How can a nanobody hold a surface where exposed strand backbone and nonpolar side chains lie among charged residues? It has to pair hydrogen-bonding groups and cover greasy patches without burying a charge that has no partner. The target here is a Pseudomonas metallophosphoesterase, possibly just one domain of it.

Target sequence: MRLLVMSDLHVEFQPIELPDPALYDVAILAGDINIKGRSSSWACDHFSKETLLVAGNHEFYKSSWNKTLNQLNNPQAAHVQFLEQRTLVIDGVRFLGCTGWADFEGTGNAPLAMLEARALMNDYKVIRVEPQYRKLVPHQTRKVAQESRMWLHRELAQPFEGKTIVVTHFRNRPASTLS

Starting nanobody: QVQLVESGGGPVEAGGSLRLSCAASGRTSSIDAMAWFRQAPGKEREFLSVLNVYNGRTSIADSVKGRFTMSRDPAKITVYLQMNGLKPEDTAVYYCAAARPYVPSPAEIGKYINDWGQGTQVTVSS

A model of the two together, with the target as the first chain:
């Protein structure tokens, strides 16, 4: 299986030239492709092969958390798949996808790291959460990060005959094989 | 585990319609896809349709496209198969199925079915 792996395209600023579809079997869009749900519609318009989409933080910009997830979960084309704590299998390969976010455990002082993130990071200045349309706060993304890590651990513990690829945005790495 | 119960089968005249239901119970949080299959006498089990549990998107096999429609009740873990324009060759046992991984390929999904219902008989008379 040949993979086209792309992230951080930010196509809202500048269009890009895509590789010939004959060169790959599956496309992976690992977040920060466009703002809002536009990453889904852009993928539907530009890809004809099976396409796996993971949201980055920029997908939530100029929209709400809830609205963005709803739009990404409802692609116009069947070959575009949004992954948020989701598993799917294509041609015997298992794909696990989630945005990831931060759990703030890397510093040994999560409360301090969260306080600094709230003060300094654009994510907590520009992303809103319904119904009250308040700013996203670090404890909300920490909870999502913890849930995603628990989910990923459980999924990876399941035996699978074939390759497993994990797609995340935070620590923006290409998809990895964990077999 | 997941328990699947089909209902709505029975005899029907050619050109008629039936609506099959499948109710899921048990560990339904582990279900990523719901599917319909059928098995006619002396034939292998045939894929008919699949529904992605997260977004409600469905795929229908070409052999029944335009006649069969899959849907769900989002308030319950229940899926439906609406069958219109029924023909004698649609006579089969119809099975509900559940899979943990969503598998977009109709040719592959059968390998990943975790749970099968016991089936409901549909008999189409000419």
């Amino acid at each position: 299986m040949r993979l086209l792996v792309m992230s951080d395209l930010h196509v809202e600023f500048q269009p890009i030239e895509l590789p010939d579809p004959a060169l790959y079997d599956v496309a992976i869009l690992a977040g920060d492709i466009n703002i809002k749900g536009r990453s889904s519609s852009w993928a539907c318009d530009h890809f004809s092969k099976e396409t796996l989409l993971v949201a980055g933080n920029h997908e939530f910009y100029k929209s709400s958390w809830n609205k963005t997830l709803n739009q990404l979960n409802n692609p116009q084309a069947a070959h575009v798949q949004f992954l948020e704590q989701r598993t799917l299998v294509i041609d015997g390969v298992r794909f696990l996808g989630c945005t990831g976010w931060a759990d703030f455990e890397g510093t040994g002082n999560a409360p301090l790291a969260m306080l600094e993130a709230r003060a300094l990071m654009n994510d907590y200045k520009v992303i809103r959460v319904e119904p009250q349309y308040r700013k996203l706060v670090p404890h909300q993304t920490r909870k999502v990060a913890q849930e995603s890590r628990m989910w990923l651990h459980r999924e990876l513990a399941q035996p699978f005959e074939g390759k497993t690829i994990v797609v995340t945005h935070f620590r923006n790495r290409p998809a990895s094989t964990l077999s | 585990q997941v328990q699947l119960v089909e209902s709505g089968g029975g005899p029907v005249e050619a050109g008629g319609s039936l609506r099959l239901s499948c109710a899921a119970s048990g560990r339904t949080s582990s279900i990523d896809a719901m599917a319909w299959f059928r098995q006619a006498p002396g034939k292998e089990r045939e894929f008919l349709s699949v529904l992605n549990v997260y977004n409600g998107r469905t795929s229908i096999a070409d052999s029944v496209k335009g006649r069969f429609t899959m849907s769900r009740d989002p308030a319950k873990i229940t899926v439906y198969l609406q069958m219109n324009g029924l023909k004698p060759e649609d006579t089969a046992v119809y099975y509900c199925a559940a899979a943990r991984p969503y598998v977009p390929s109709p040719a592959e999904i059968g390998k990943y079915i975790n749970d099968w219902g016991q089936g409901t008989q549909v008999t189409v008379s000419s």

Every structure is a model, and every binding outcome is predicted from it, not measured. Residues are numbered sequentially along each chain, without an antibody scheme. Substitutions are always in the binder, and each variant is compared with the baseline, the best design so far.

Q: What does S105R, in CDR3, do to the starting design?

A: Predicted affinity rises. Serine has no steady contact, whereas arginine packs against target E50 and I90 and forms a salt bridge with E50. Its length and charge plausibly suit this partly acidic patch. Binder P101 also gains packing on target T87. S105R is carried forward.

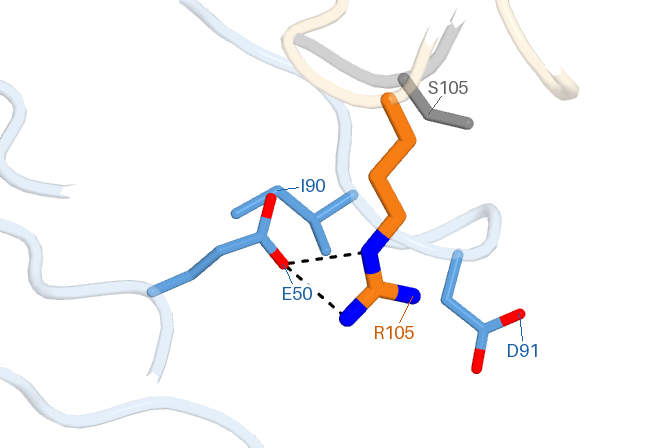
S105R beside target E50, I90 and D91, with the old side chain gray, the new one orange and target residues blue. Throughout, dashed lines are the polar contacts of just the one model drawn; a bond that most other predictions lack is treated as absent in the text.

Q: How does E108Y, also in CDR3, fare?

A: It is predicted to be very harmful. The glutamate hydrogen-bonds to the backbone of target D91, despite lying near that residue's negative charge. With tyrosine, the binder has no reliable placement. The hydrogen bond may outweigh the repulsion, or the ring may not fit. E108 stays.

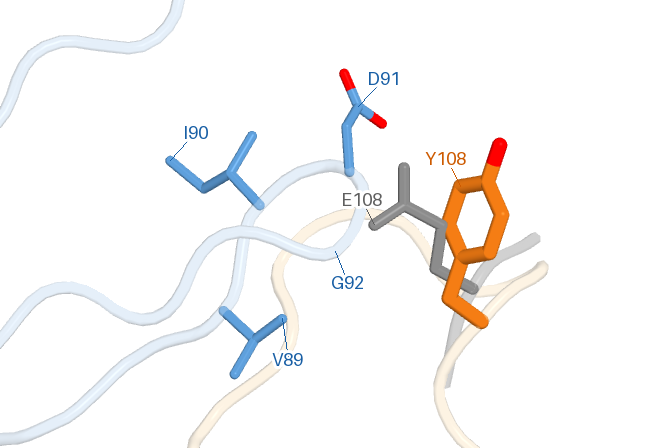
E108Y near target V89, I90, D91 and G92.

Q: What follows from R105Y?

A: Predicted affinity falls sharply. Tyrosine cannot reproduce the arginine's salt bridge to target E50, and the modeled complex becomes too uncertain to show what the ring touches. The baseline keeps R105.

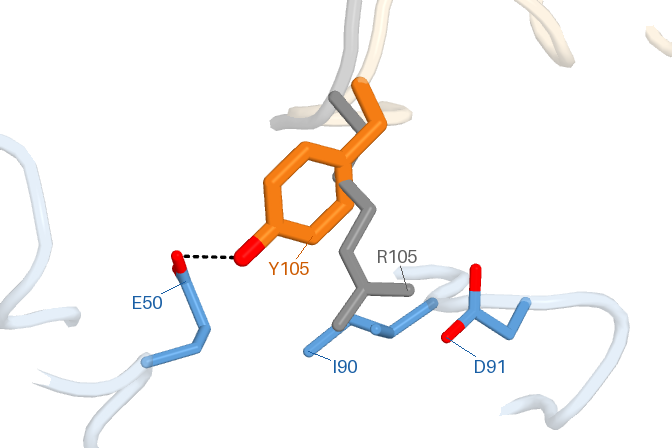
R105Y with target E50, I90 and D91.

Q: What about R57L/P101H/E108R, spanning CDR2 and CDR3?

A: The combination is predicted to be strongly harmful. In the baseline, binder R57 hydrogen-bonds to the backbone of target P75 and rests on A78, binder P101 lies against target T87 and V89, and binder E108 bonds to the target's D91 backbone. No dependable pose emerges, and the blame cannot be divided. All three substitutions are dropped.

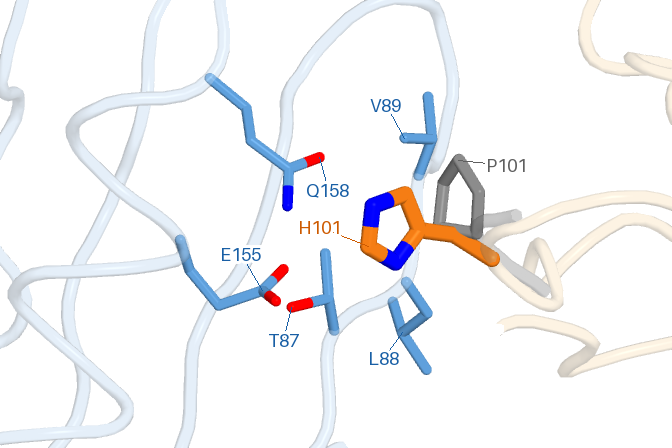
P101H overlaid on the baseline pose, near target T87, L88 and V89.

Q: How does D32Q, in CDR1, change things?

A: This is predicted to be helpful. Aspartate has no steady partner, but glutamine hydrogen-bonds to the backbone of target Q85 and T87 and packs on R86. A longer, neutral amide can both donate and accept hydrogen bonds, which probably suits an exposed strand. Binder Y54 gains contact with target N73, and binder R100 with target Q158, while binder R105 loses its salt bridge and packing. D32Q joins the baseline.

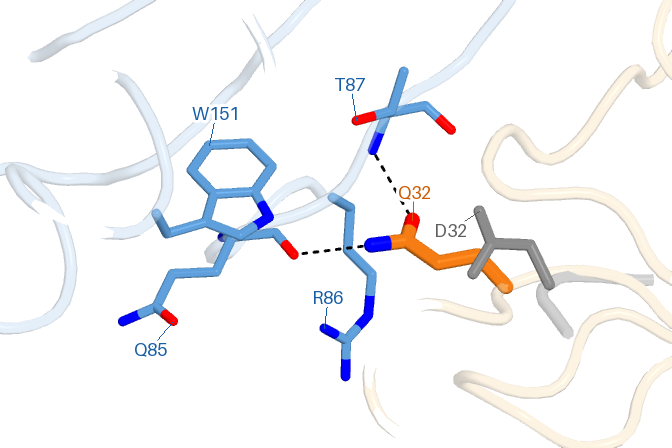
D32Q alongside target Q85, R86 and T87.

Q: What happens with R100Y in CDR3?

A: Predicted affinity falls. Arginine forms a salt bridge with target E155 and packs on Q158. Tyrosine packs on target T87, E155 and Q158 and hydrogen-bonds to target R94 and E155, yet these seem a poor trade for the charge pair. Binder Q32 also loses its hold on target Q85 and R86. R100 is retained.

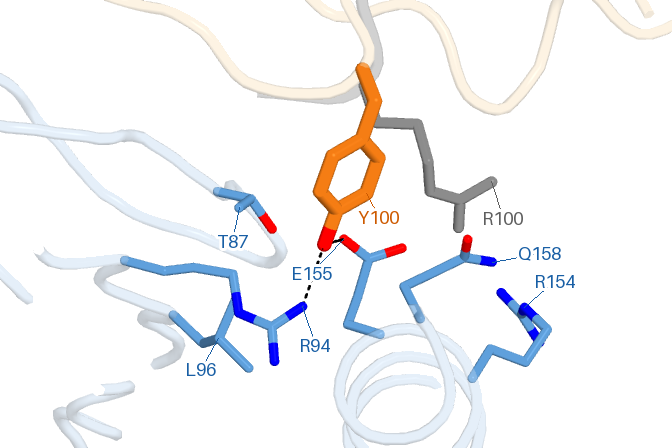
R100Y among target T87, R94, E155 and Q158.

Q: How does CDR2 respond to Y54R?

A: A large drop in affinity is predicted. Tyrosine hydrogen-bonds to target N73 and packs on N73, F82 and R86. The arginine variant finds no trustworthy pose, perhaps because it brings a positive charge next to target R86. It is set aside.

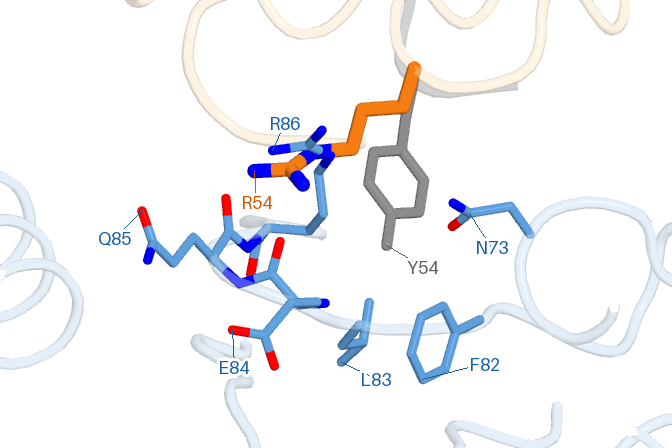
Y54R overlaid on the baseline pose, near target N73, F82 and R86.

Q: What does R105Y do now that the baseline carries D32Q?

A: Again it is predicted to be very harmful. Here the arginine only grazes target E50, I90 and D91. Tyrosine packs on I90, while binder P101 loses contact with target L88 and binder P104 with target E50. The ring may unsettle the loop, or the positive charge may matter even without a salt bridge. R105 stays.

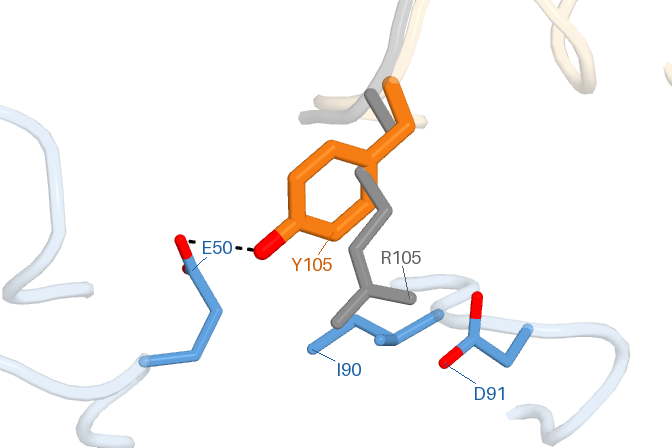
R105Y next to target E50, I90 and D91.

Q: And N52A/R57L/R105N, across CDR2 and CDR3?

A: Predicted affinity falls steeply. Beforehand, binder N52 only brushes target Q81, binder R105 is loosely engaged, and binder R57 holds target P75 and A78. Afterward the pose is too uncertain to read, so no single substitution can be blamed. None is kept.

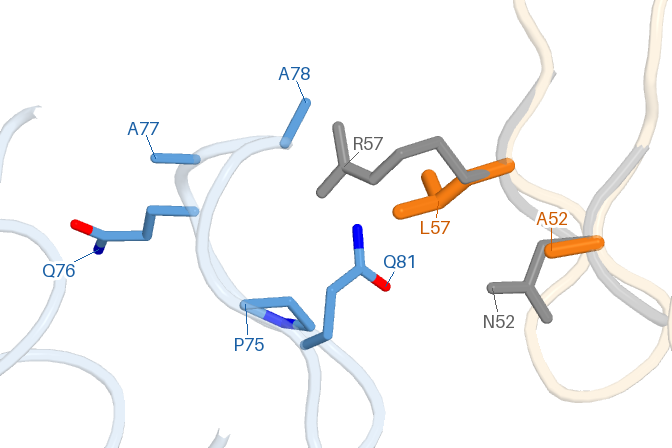
R57L and N52A overlaid on the baseline pose, near target P75, A78 and Q81.

Q: What is the effect of Y54A?

A: Predicted affinity rises. Alanine gives up the ring's packing on target N73 and F82 but still touches R86, and its backbone hydrogen-bonds to N73. Neighboring binder N55 now packs on N73 and bonds to its backbone. A small, neutral residue may let the loop settle closer than tyrosine or arginine allows. Y54A is carried forward.

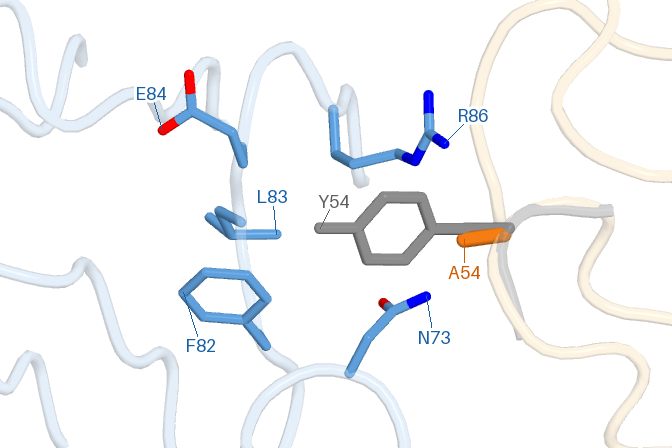
Y54A facing target N73, F82 and R86.

Q: How does R57I compare?

A: It is predicted to be harmless, with no clear gain. Arginine's hydrogen bond to the target P75 backbone and its packing on A78 give way to isoleucine packing on P75. Nonpolar contact apparently compensates. The baseline is unchanged.

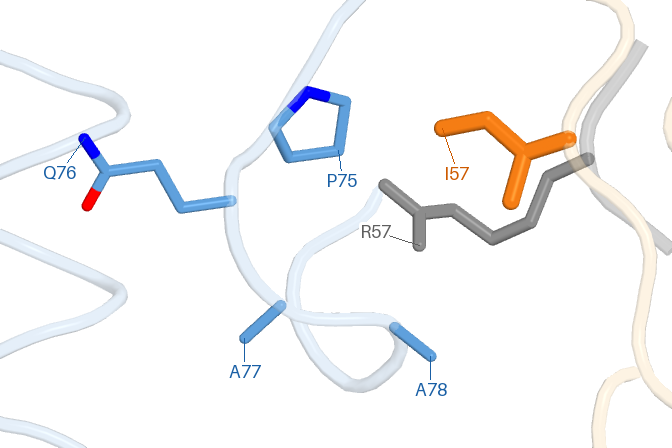
R57I by target P75, A77 and A78.

Q: What about R57F at the same position?

A: Predicted affinity holds about level. Phenylalanine lacks arginine's hydrogen bond but covers target P75, A77 and A78. Binder N55 moves from target N73 to P75, and binder Q32 gains packing on target T87. This patch seems to accept either chemistry, and the baseline keeps R57.

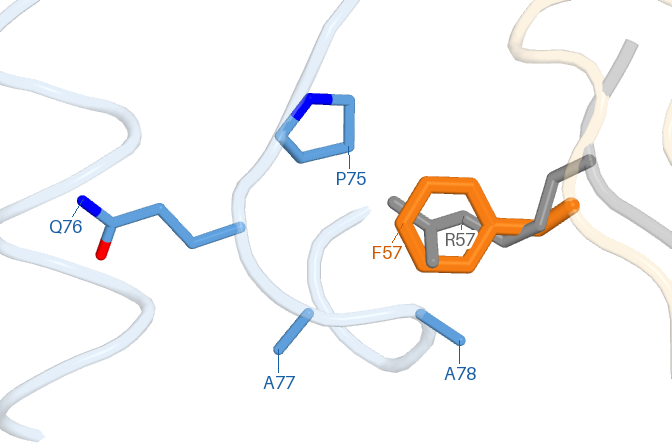
R57F by target P75, A77 and A78.

Q: How does CDR3 take P104H/R105M/Y112R?

A: Together these are predicted to be severely harmful. In the baseline, binder P104 sits on target E50 and I90, binder R105 skims target I90 and D91, and binder Y112 covers target V89 and F160. The variant has no credible pose. Placing polar groups on nonpolar patches could explain this, but no substitution is isolated, and none is kept.

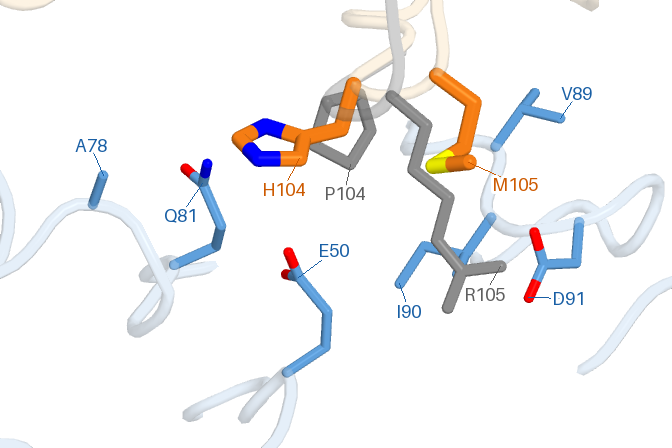
P104H and R105M near target E50, I90 and D91.

Q: What comes of R100D?

A: Predicted affinity drops. The salt bridge to target E155 and packing on Q158 disappear, leaving aspartate near the like charge of E155. Binder Q32 and N55 also lose hydrogen bonds. Together with R100Y, this suggests that the position favors a positive charge. R100 remains.

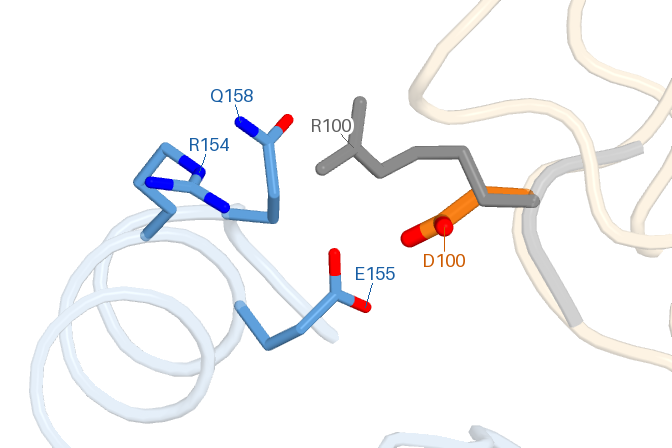
R100D with target R154, E155 and Q158.

Q: What does V53T/R57F/P101A do across CDR2 and CDR3?

A: The set is predicted to be helpful. Binder V53 has no steady contact, whereas threonine's hydroxyl offers a polar partner, and T53 hydrogen-bonds to target R86. Binder N52 and the Q32 backbone now bond to R86 too. Binder F57 trades arginine's hydrogen bond for packing on target P75 and A78. Binder A101 keeps target T87 but gives up proline's contacts with L88 and V89, and binder N55 releases target N73. The network around R86 is a plausible cause, but credit belongs to the set, since only R57F is tested alone and is neutral there. All three are kept.

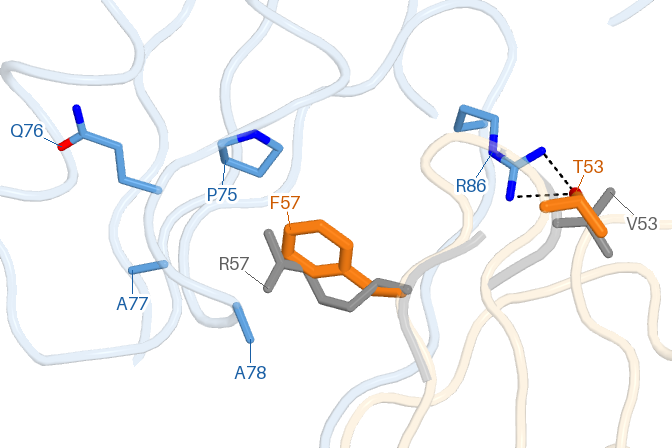
R57F and V53T near target P75, A78 and R86.

That variant is the best overall. It carries D32Q/V53T/Y54A/R57F/P101A/S105R, has a confidently modeled interface, and is predicted to bind far better than the start.

Final nanobody: QVQLVESGGGPVEAGGSLRLSCAASGRTSSIQAMAWFRQAPGKEREFLSVLNTANGFTSIADSVKGRFTMSRDPAKITVYLQMNGLKPEDTAVYYCAAARAYVPRPAEIGKYINDWGQGTQVTVSS

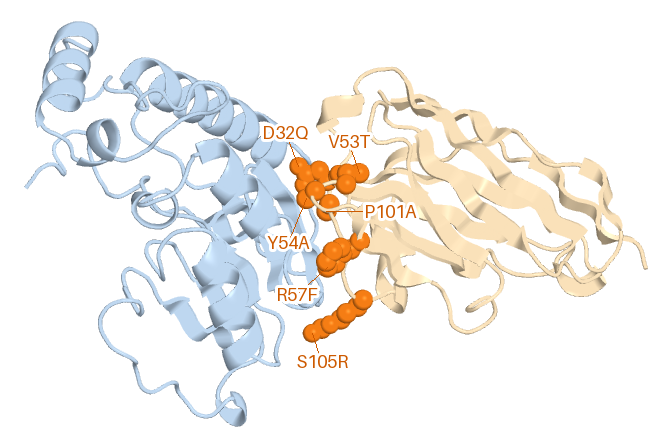
The final complex, with the target pale blue, the binder pale orange and side chains that differ from the start as orange spheres.

Along the target strand from Q85 to V89, the predictions favor neutral hydrogen-bonding partners. Binder Q32 reaches the backbone, N52 and T53 engage target R86, and binder Y102 pairs backbone to backbone with target T87 and V89. They also favor a small residue at binder position 54, arginine at 100 opposite target E155, and arginine at 105, which finally forms a salt bridge with target D91.

Binder E108 is worth preserving for its bond to the D91 backbone. So, probably, are binder P104 and Y112, which cover target I90, V89 and F160, though neither is changed alone. Binder position 57 accepts arginine, isoleucine or phenylalanine. The predictions disfavor arginine at binder position 54, aspartate at 100, and tyrosine at 100, 105 or 108.